Side-chain edits to a nanobody against a Streptomyces regulatory protein

The target is a regulatory protein from Streptomyces, or possibly one domain of it, with this sequence: MRGKTLSPIMTSPAPPGARADSSPDMDDMLRRTRMDDQRRSQRPALPACVPGLYVQHRDRGFVAHITASEVAFSTVRGLTVSVPMAYGAGQATADTAEWLVSELLGNAVRACGDHVPLVVEVYVTGRSVQVNVHDPAADLLPHRSAVAMDSETAESGRGLGLLDMLAPGWDVVSSPVGKQIRCHIDAK

Its site combines helical residues, including Asp95, Glu98, Trp99, Leu162 and Met165, with loops around His143 and Leu160.

The binder is a nanobody that starts as: DVQLVESGGGLVQPGGSLRLSCAASGFTFSTSNMGWFRQAPGKEREFIGAIRGGGGNIFYAISEKGRFTISRDNSKNTLYLQMNSLRPEDTAVYYCAKDRDDDYLNLDYFDYWGQGTLVTVSS

The predicted pose of the binder on its target:
């Protein structure tokens, strides 16, 4: 349902006053259109699609289809903080999600090389954040550890993985072309 | 040659505060993930929290809200644990640890450990 009476052609991004005289009808219509856009813009803004970076909304989150690159990673890390917070996640939870995403993306590059195709999905459930990362390295699975902390292994730091520390209960789902690592980050 | 040396432990009364330090050498501290652990007598070693290299993100595994704060000073190659409102159950040997450098999320994330510093909370 669109209450707008004006074509987008008339309402380019330029400031309202830069293109036309201050007609009362024109100013009112432009002001109402901007207010309506702001109200309907309850979702966080996503970047325009460019080669190697295609980001879509999903319920309470986003899905990014990327080719690994510094620009794509920087963008996805930023979205991993801003989007969950816009849906009510706390700063600490969003920061943990960003850390986890950064490590999963880095691991995918180390395993598969530059320009690896990745799919990053981040969304909010309650106050918690779900992070899912797909990479094509189907045969390189993270291991889960239950090593006791009373041995030489525990003293050396062995047996504690990042996934086990940041997202206890993480999981891996196979796909025809790789795997998806699924991480649930509880609200504090 | 990675070295981690904890200090700042000692005897403190309940309700007191201590700041533990971990002096690091032999690696690029500013880009390394670092963590704090403790082990109380007769108990398993407990993960306290970790701080990300480069980004400064902090994760706390224990739910002792506001009592413990992890920080780092990259100019001094030093990791800190500020502990406030200490209780007898905080009595433990406290260890700092450095992440492993290898390239995958697996079981040996923290490979290097200090010798530990003893904290005793007692009247």
């Amino acid at each position: 349902m669109r209450g707008k009476t004006l074509s987008p052609i008339m309402t380019s991004p330029a400031p309202p006053g830069a293109r036309a005289d201050s007609s009362p009808d024109m100013d009112d219509m432009l002001r109402r259109t901007r207010m309506d856009d702001q109200r309907r813009s309850q979702r966080p803004a996503l970047p325009a699609c460019v080669p190697g970076l295609y980001v879509q909304h999903r319920d309470r989150g986003f899905v990014a289809h990327i080719t690994a690159s510094e620009v794509a990673f920087s963008t996805v890390r930023g979205l991993t903080v801003s989007v969950p917070m816009a849906y009510g996640a706390g700063q600490a939870t969003a920061d943990t999600a960003e850390w986890l995403v950064s490590e999963l993306l880095g691991n995918a590059v180390r395993a598969c090389g530059d320009h690896v195709p990745l799919v990053v999905e981040v969304y909010v459930t309650g106050r918690s954040v779900q992070v899912n990362v797909h990479d094509p390295a189907a045969d390189l699975l993270p291991h889960r550890s239950a090593v006791a902390m009373d041995s030489e292994t525990a003293e050396s730091g062995r047996g504690l993985g990042l996934l086990d520390m940041l997202a206890p209960g993480w999981d891996v789902v196979s796909s025809p072309v790789g795997k998806q690592i699924r991480c649930h980050i509880d609200a504090k | 040659d990675v070295q981690l040396v904890e200090s700042g432990g000692g005897l403190v009364q309940p309700g007191g505060s201590l700041r533990l330090s971990c002096a690091a050498s032999g690696f690029t501290f500013s880009t390394s993930n670092m963590g704090w652990f403790r082990q109380a007598p007769g108990k398993e070693r407990e993960f306290i929290g970790a701080i990300r290299g480069g980004g400064g993100n902090i994760f706390y595994a224990i739910s002792e809200k506001g009592r413990f704060t992890i920080s780092r000073d990259n100019s001094k190659n030093t990791l800190y644990l500020q502990m406030n409102s200490l209780r007898p159950e905080d009595t433990a040997v406290y260890y700092c640890a450095k992440d492993r450098d290898d390239d995958y999320l697996n079981l040996d994330y923290f490979d290097y450990w200090g010798q530990g510093t003893l904290v005793t909370v007692s009247s």

Numbering is sequential along each chain and follows no antibody scheme. All structures and binding outcomes here are computed, not measured.

In what direction, if any, would Arg52Glu with Asp103Ser move predicted binding? Sharply downward. In the binder's CDR2, Arg52 lies against target Trp99 and hydrogen-bonds to Ser102, despite the target's positive Arg77 nearby. Asp103, in CDR3, only grazes target Asn107 and Arg110. The variant cannot be placed reliably, so its contacts are unknown.

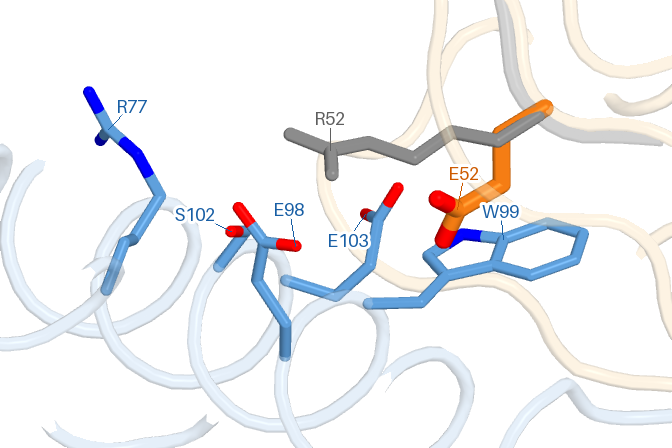
Arg52Glu is overlaid on the earlier pose near target Arg77, Trp99 and Ser102, with the old side chain gray, the new one orange and target residues blue. Each close-up shows one of several predicted models, with close polar atoms joined by dashes; the description keeps to bonds found in a majority of the models.

How would Arg52Met with Leu107Pro change the binder's modelled engagement? It weakens it greatly. Leu107, in CDR3, rests on target His143, Arg144 and Ser145 and shares a backbone hydrogen bond with Leu160. Proline restricts the backbone and methionine lacks arginine's polar tip, so either could be responsible, but no dependable pose emerges.

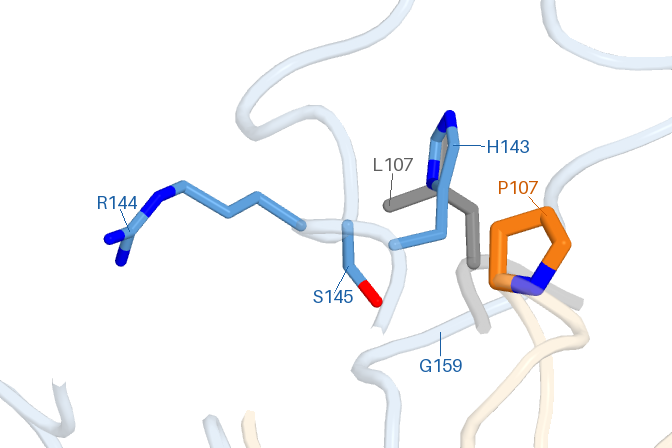
Leu107Pro is shown beside target His143, Arg144 and Ser145.

Is predicted binding diminished with Arg52Tyr and Leu107Ile? Yes, severely. Isoleucine keeps binder position 107 hydrophobic but branches closer to the backbone, while tyrosine replaces a flexible charged chain with a ring. The variant's placement is too uncertain to separate their effects.

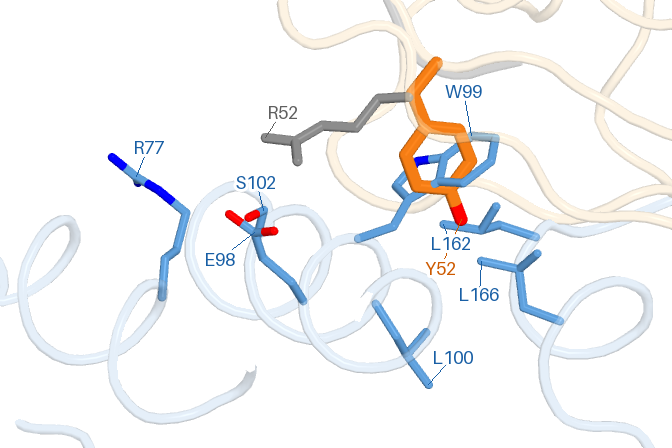
Arg52Tyr is overlaid on the earlier pose near target Glu98, Trp99 and Ser102.

Relative to the best design so far, would Arg52Tyr alone be expected to raise or lower binding? Lower it, most likely by a lot. This edit suffices for a large loss. No trustworthy pose results, but a rigid ring may be unable to copy arginine's contacts with target Trp99 and Ser102.

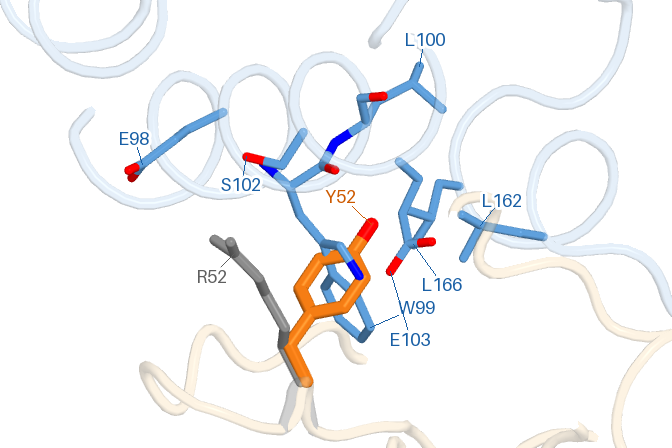
Arg52Tyr is overlaid on the earlier pose near target Trp99, Ser102 and Glu103.

What verdict would you give Phe59Met with Phe110Asn? Very unfavorable; predicted binding falls steeply. The binder's Phe59, in CDR2, covers target Thr96, Trp99, Met165 and Leu166, and its Phe110, in CDR3, also meets Met165. Removing both rings plausibly leaves this largely hydrophobic patch poorly covered, though the new arrangement is unresolved.

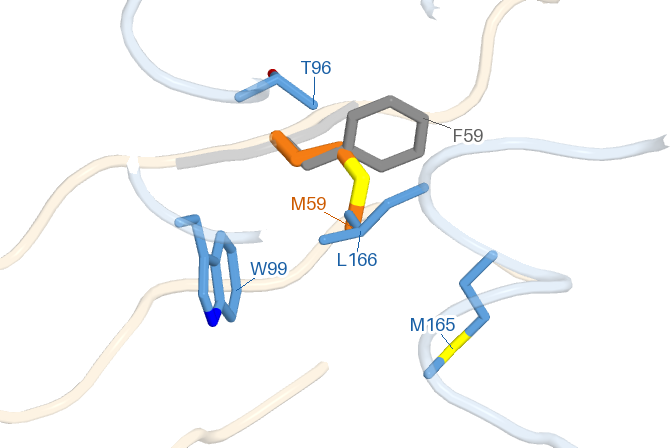
Phe59Met is overlaid on the earlier pose near target Thr96, Trp99, Met165 and Leu166.

Does the variant with only Arg52Glu hold the target more tightly? Seemingly not; its predicted grip loosens greatly. The charge reversal is costly even without Asp103Ser. Glutamate might seem to suit target Arg77, but it is shorter than arginine and could be repelled by target Glu98. No reliable pose confirms this.

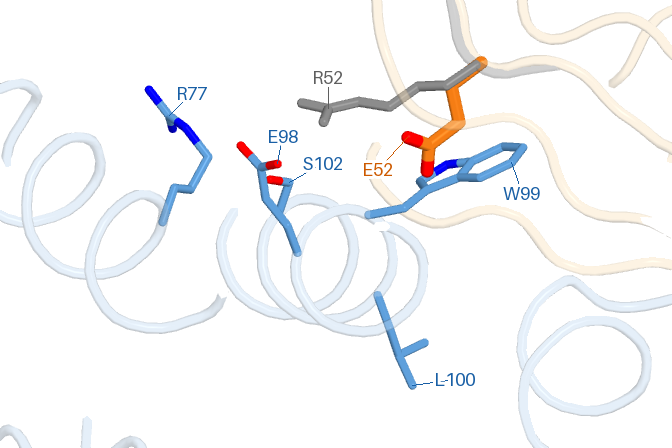
Arg52Glu is overlaid on the earlier pose near target Arg77, Glu98 and Trp99.

Which way, if any, would Arg52Phe with Tyr109Trp move computed binding? Far downward. Tyr109, in CDR3, touches target Gly161, Leu162 and Met165 and bonds to the backbone of Leu160. The variant has no settled placement, and since losing binder Arg52 can be costly by itself, this step says little about tryptophan.

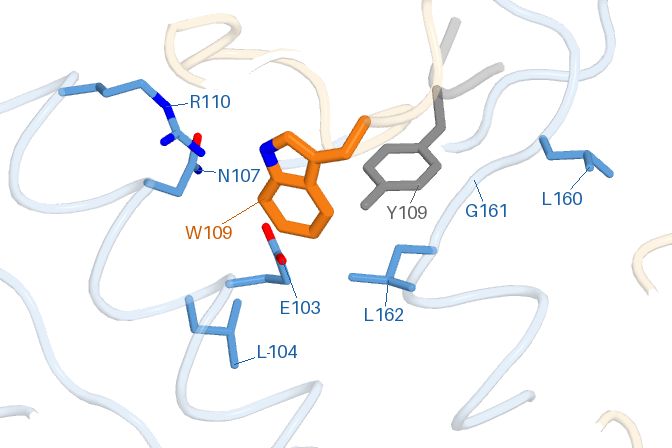
Tyr109Trp is shown with target Leu160, Gly161 and Leu162.

How would Tyr109Asn change predicted engagement? It weakens it drastically. Asparagine could in principle keep the backbone bond to target Leu160, so the likelier cost is losing the ring against target Leu162 and Met165. The new contacts cannot be determined.

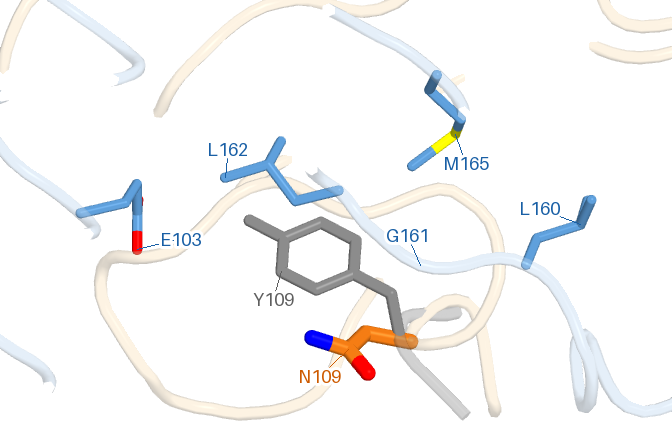
Tyr109Asn is overlaid on the earlier pose near target Leu160, Leu162 and Met165.

Is modelled binding diminished with Arg52Phe and Leu105Thr? Yes, though less severely than in the preceding steps. Leu105, in CDR3, sits against target Leu104 and Asn107, and threonine offers less hydrophobic surface. Without a credible pose, the milder loss goes unexplained. The starting sequence remains the best design so far.

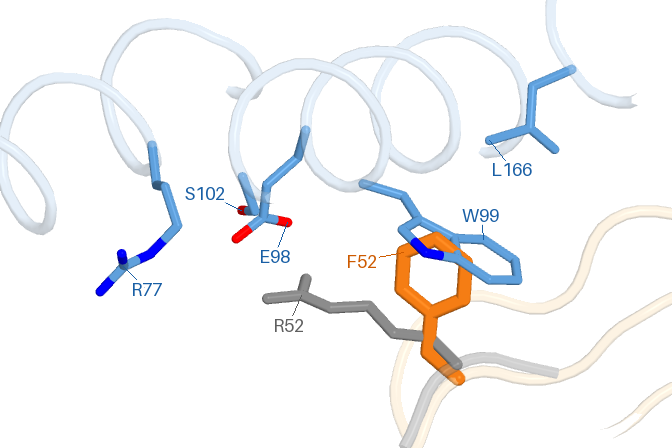
Arg52Phe is overlaid on the earlier pose near target Arg77, Trp99 and Ser102.

Would Asp102Gln with Tyr109Trp be expected to raise or lower binding? Raise it, most likely. Binder Trp109 keeps tyrosine's contacts and also reaches target Trp99 and Leu166. Gln102, also in CDR3, brushes target Asn107 and Arg110, where aspartate makes no lasting contact. Binder Leu105 gains a backbone hydrogen bond with target His143, while binder Arg52 loses its bond to target Ser102. The larger ring may fill the hydrophobic patch better, but neither edit is tested alone. Both are carried forward.

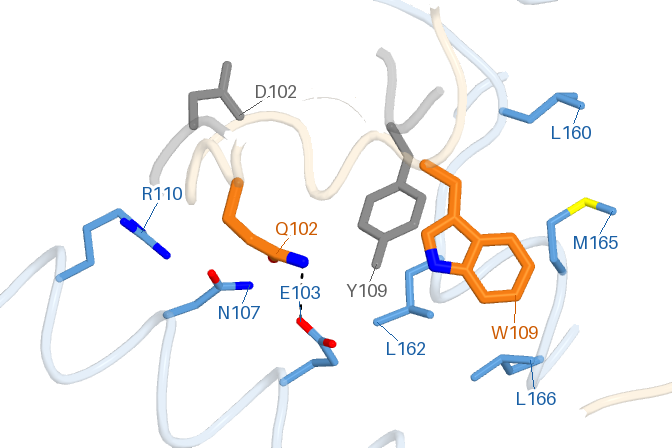
Tyr109Trp and Asp102Gln are shown with target Asn107, Arg110, Leu162, Met165 and Leu166.

What verdict would you give Leu107Tyr? Highly favorable; predicted binding rises greatly. In the best design so far, binder Leu107 only skims target Leu160 and Gly161. Tyrosine settles against target Leu104, Leu140, Pro142 and Ile181 and forms a backbone hydrogen bond with Leu162, suggesting that it reaches underused hydrophobic surface. The pose shifts: binder Arg52 gains a salt bridge with target Glu98, and binder Asn57 loses hydrogen bonds to target Asp95 and Glu98 and its packing against Trp99. The edit is kept.

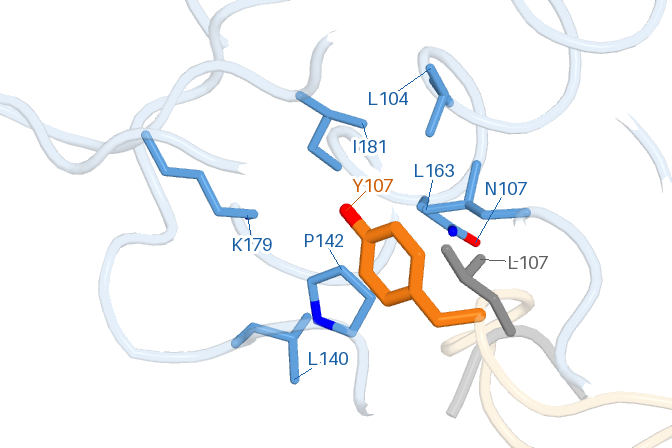
Leu107Tyr is shown among target Leu104, Leu140, Pro142 and Ile181.

Does adding Asn57Lys and Asn106Phe make the binder hold on more tightly? Seemingly yes, by prediction. Both asparagines make only glancing contact. Lys57, in CDR2, forms salt bridges with target Asp95 and Glu98, while Phe106, in CDR3, lies against target Asn107, Leu140 and Leu141. Charge pairing, hydrophobic burial or both could explain the gain. As the pose adjusts, binder Tyr104 takes over from binder Asn33 in hydrogen-bonding to target Glu103, and binder Tyr107 loses its hold on target Pro142 and Leu162. Both edits join the best design so far.

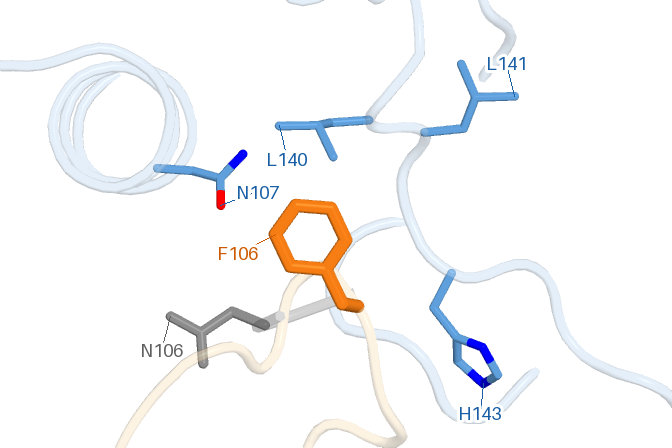
Asn106Phe is shown near target Asn107, Leu140 and Leu141, with the old binder overlaid on the new pose.

In what direction, if any, would Asn33Glu with Phe110Leu move predicted binding? Downward. Glu33, in CDR1, keeps asparagine's contact with target Trp99 and adds a hydrogen bond to it, but brings negative charge close to target Glu103. Binder Leu110 still meets target Met165. Repulsion or the smaller hydrophobic side chain may outweigh the added bond.

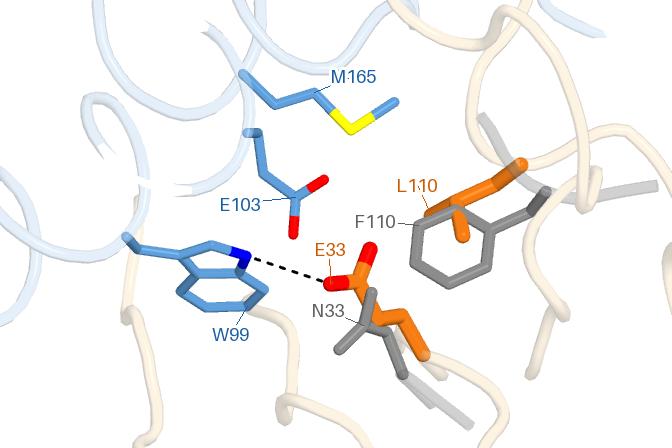
Asn33Glu and Phe110Leu are shown with target Trp99, Glu103 and Met165.

How would Ala50Ser with Asp108Ile change modelled engagement? It weakens it greatly. Binder position 50, in CDR2, hardly reaches target Trp99 either way. Asp108, in CDR3, hydrogen-bonds to target His143 and touches Leu160, whereas isoleucine meets target Glu103 and the Leu162 backbone in a different pose. Aspartate may therefore help hold CDR3 against the target's loops.

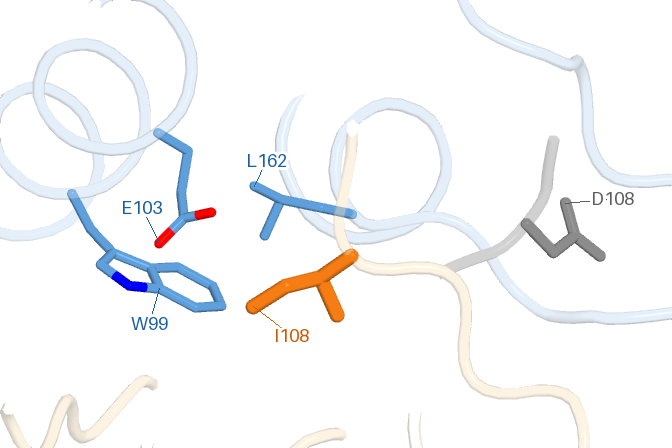
Asp108Ile is shown near target Glu103 and Leu162, with the old binder overlaid on the new pose.

Is computed binding diminished with Arg52Val and Phe59Leu? Yes, heavily. Binder Val52 still touches target Trp99 but cannot reproduce the salt bridge to Glu98 or the hydrogen bond to Ser102, which arginine makes again in the best design so far. Binder Leu59 trades target Met165 and Lys188 for Asp95 and Trp99. The binder shifts, and its Leu105 and Phe106 lose contacts, so the damage seems to spread to CDR3.

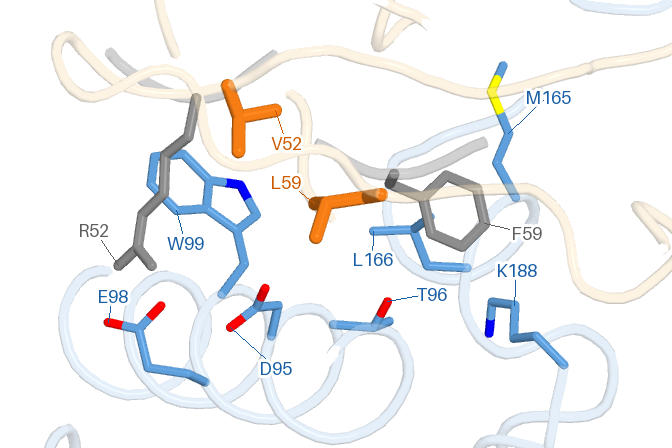
Phe59Leu and Arg52Val are shown with target Asp95, Glu98, Trp99 and Met165.

Would Asn33Leu with Phe110Val be expected to raise or lower binding? Lower it, most likely by a wide margin. Binder Leu33 stays against target Trp99, but binder Val110, perhaps too short, loses target Met165. The pose moves, breaking the salt bridge from binder Lys57 to target Glu98 and hydrogen bonds to target Ser102 and the His143 backbone. Either edit could drive this.

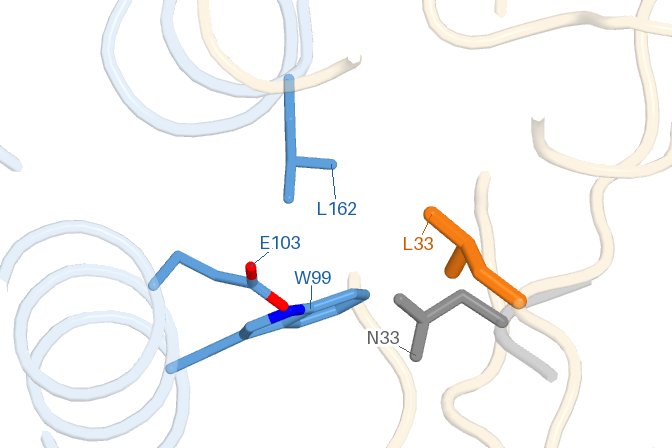
Asn33Leu is shown with target Trp99, Glu103 and Leu162.

What verdict would you give Arg52Gln with Phe59Pro? Neutral; predicted binding is about flat. Binder Gln52 keeps only the contact with target Trp99, Pro59 gives up phenylalanine's broad packing, and Lys57 loses its salt bridges. In the shifted pose, binder Ile58 comes against target Asp95, Glu98 and Trp99. That may compensate, though the contacts do not fully explain the result. Neither edit is kept.

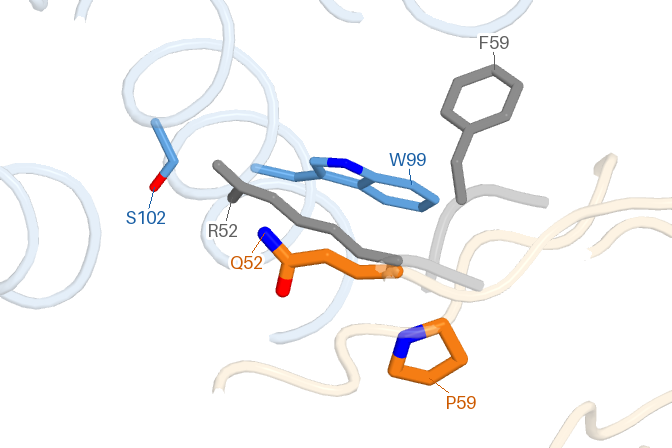
Phe59Pro and Arg52Gln are shown near target Trp99 and Ser102, with the old binder overlaid on the new pose.

Does the variant with Arg52Asp and Tyr107Pro hold on more tightly? Seemingly not; its predicted grip is far looser. Aspartate puts negative charge where arginine pairs with target Glu98. Binder Tyr107 by now only brushes target His143 and Gly161, but proline could distort CDR3. Both explanations are tentative, since the variant cannot be positioned with certainty.

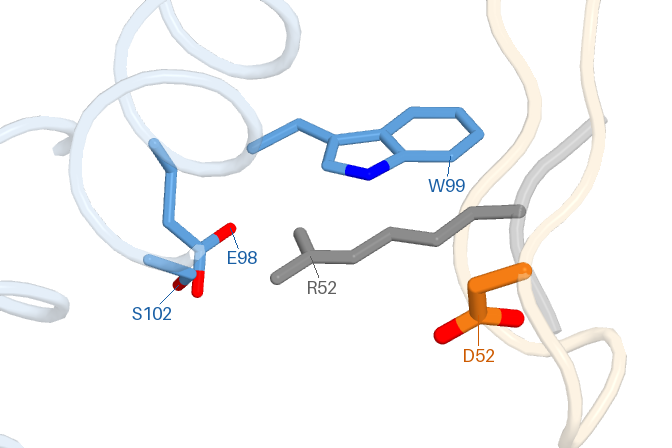
Arg52Asp is shown with target Glu98, Trp99 and Ser102.

The best design overall carries Asn57Lys, Asp102Gln, Asn106Phe, Leu107Tyr and Tyr109Trp. Its interface is confidently modelled, and it is predicted to bind far better than the start. Its sequence is: DVQLVESGGGLVQPGGSLRLSCAASGFTFSTSNMGWFRQAPGKEREFIGAIRGGGGKIFYAISEKGRFTISRDNSKNTLYLQMNSLRPEDTAVYYCAKDRDQDYLFYDWFDYWGQGTLVTVSS

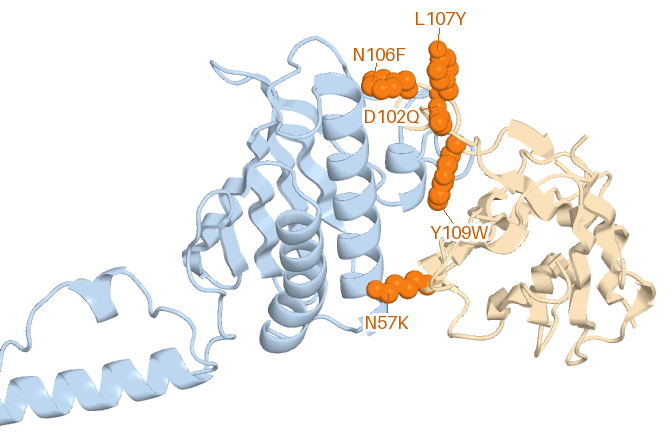
The whole final complex is shown with the target pale blue, the binder pale orange and side chains that differ from the start as orange spheres.

The predictions favor large hydrophobic side chains over the target's Trp99, Leu162, Met165 and Leu166, supplied by binder Trp109, Phe59 and Phe110, with framework Phe37 and Phe47 alongside. Elsewhere in CDR3 they favor Tyr107, the only edit to help on its own, although its close contacts do not persist. Binder Leu105 and Phe106 cover the surface around target Asn107, while binder Tyr104 and Asp108 hydrogen-bond to target Glu103 and His143, respectively.

Opposite the target's acidic Asp95 and Glu98, the predictions favor positive side chains at binder positions 52 and 57, although the Gln52 and Pro59 pair shows that another arrangement can do about as well. They argue against glutamate or tyrosine at binder position 52 and a small polar residue at 109. Less certainly, because those edits come in pairs, they argue against proline at 107, a smaller side chain at 110, and replacing the binder's Asn33 or Asp108.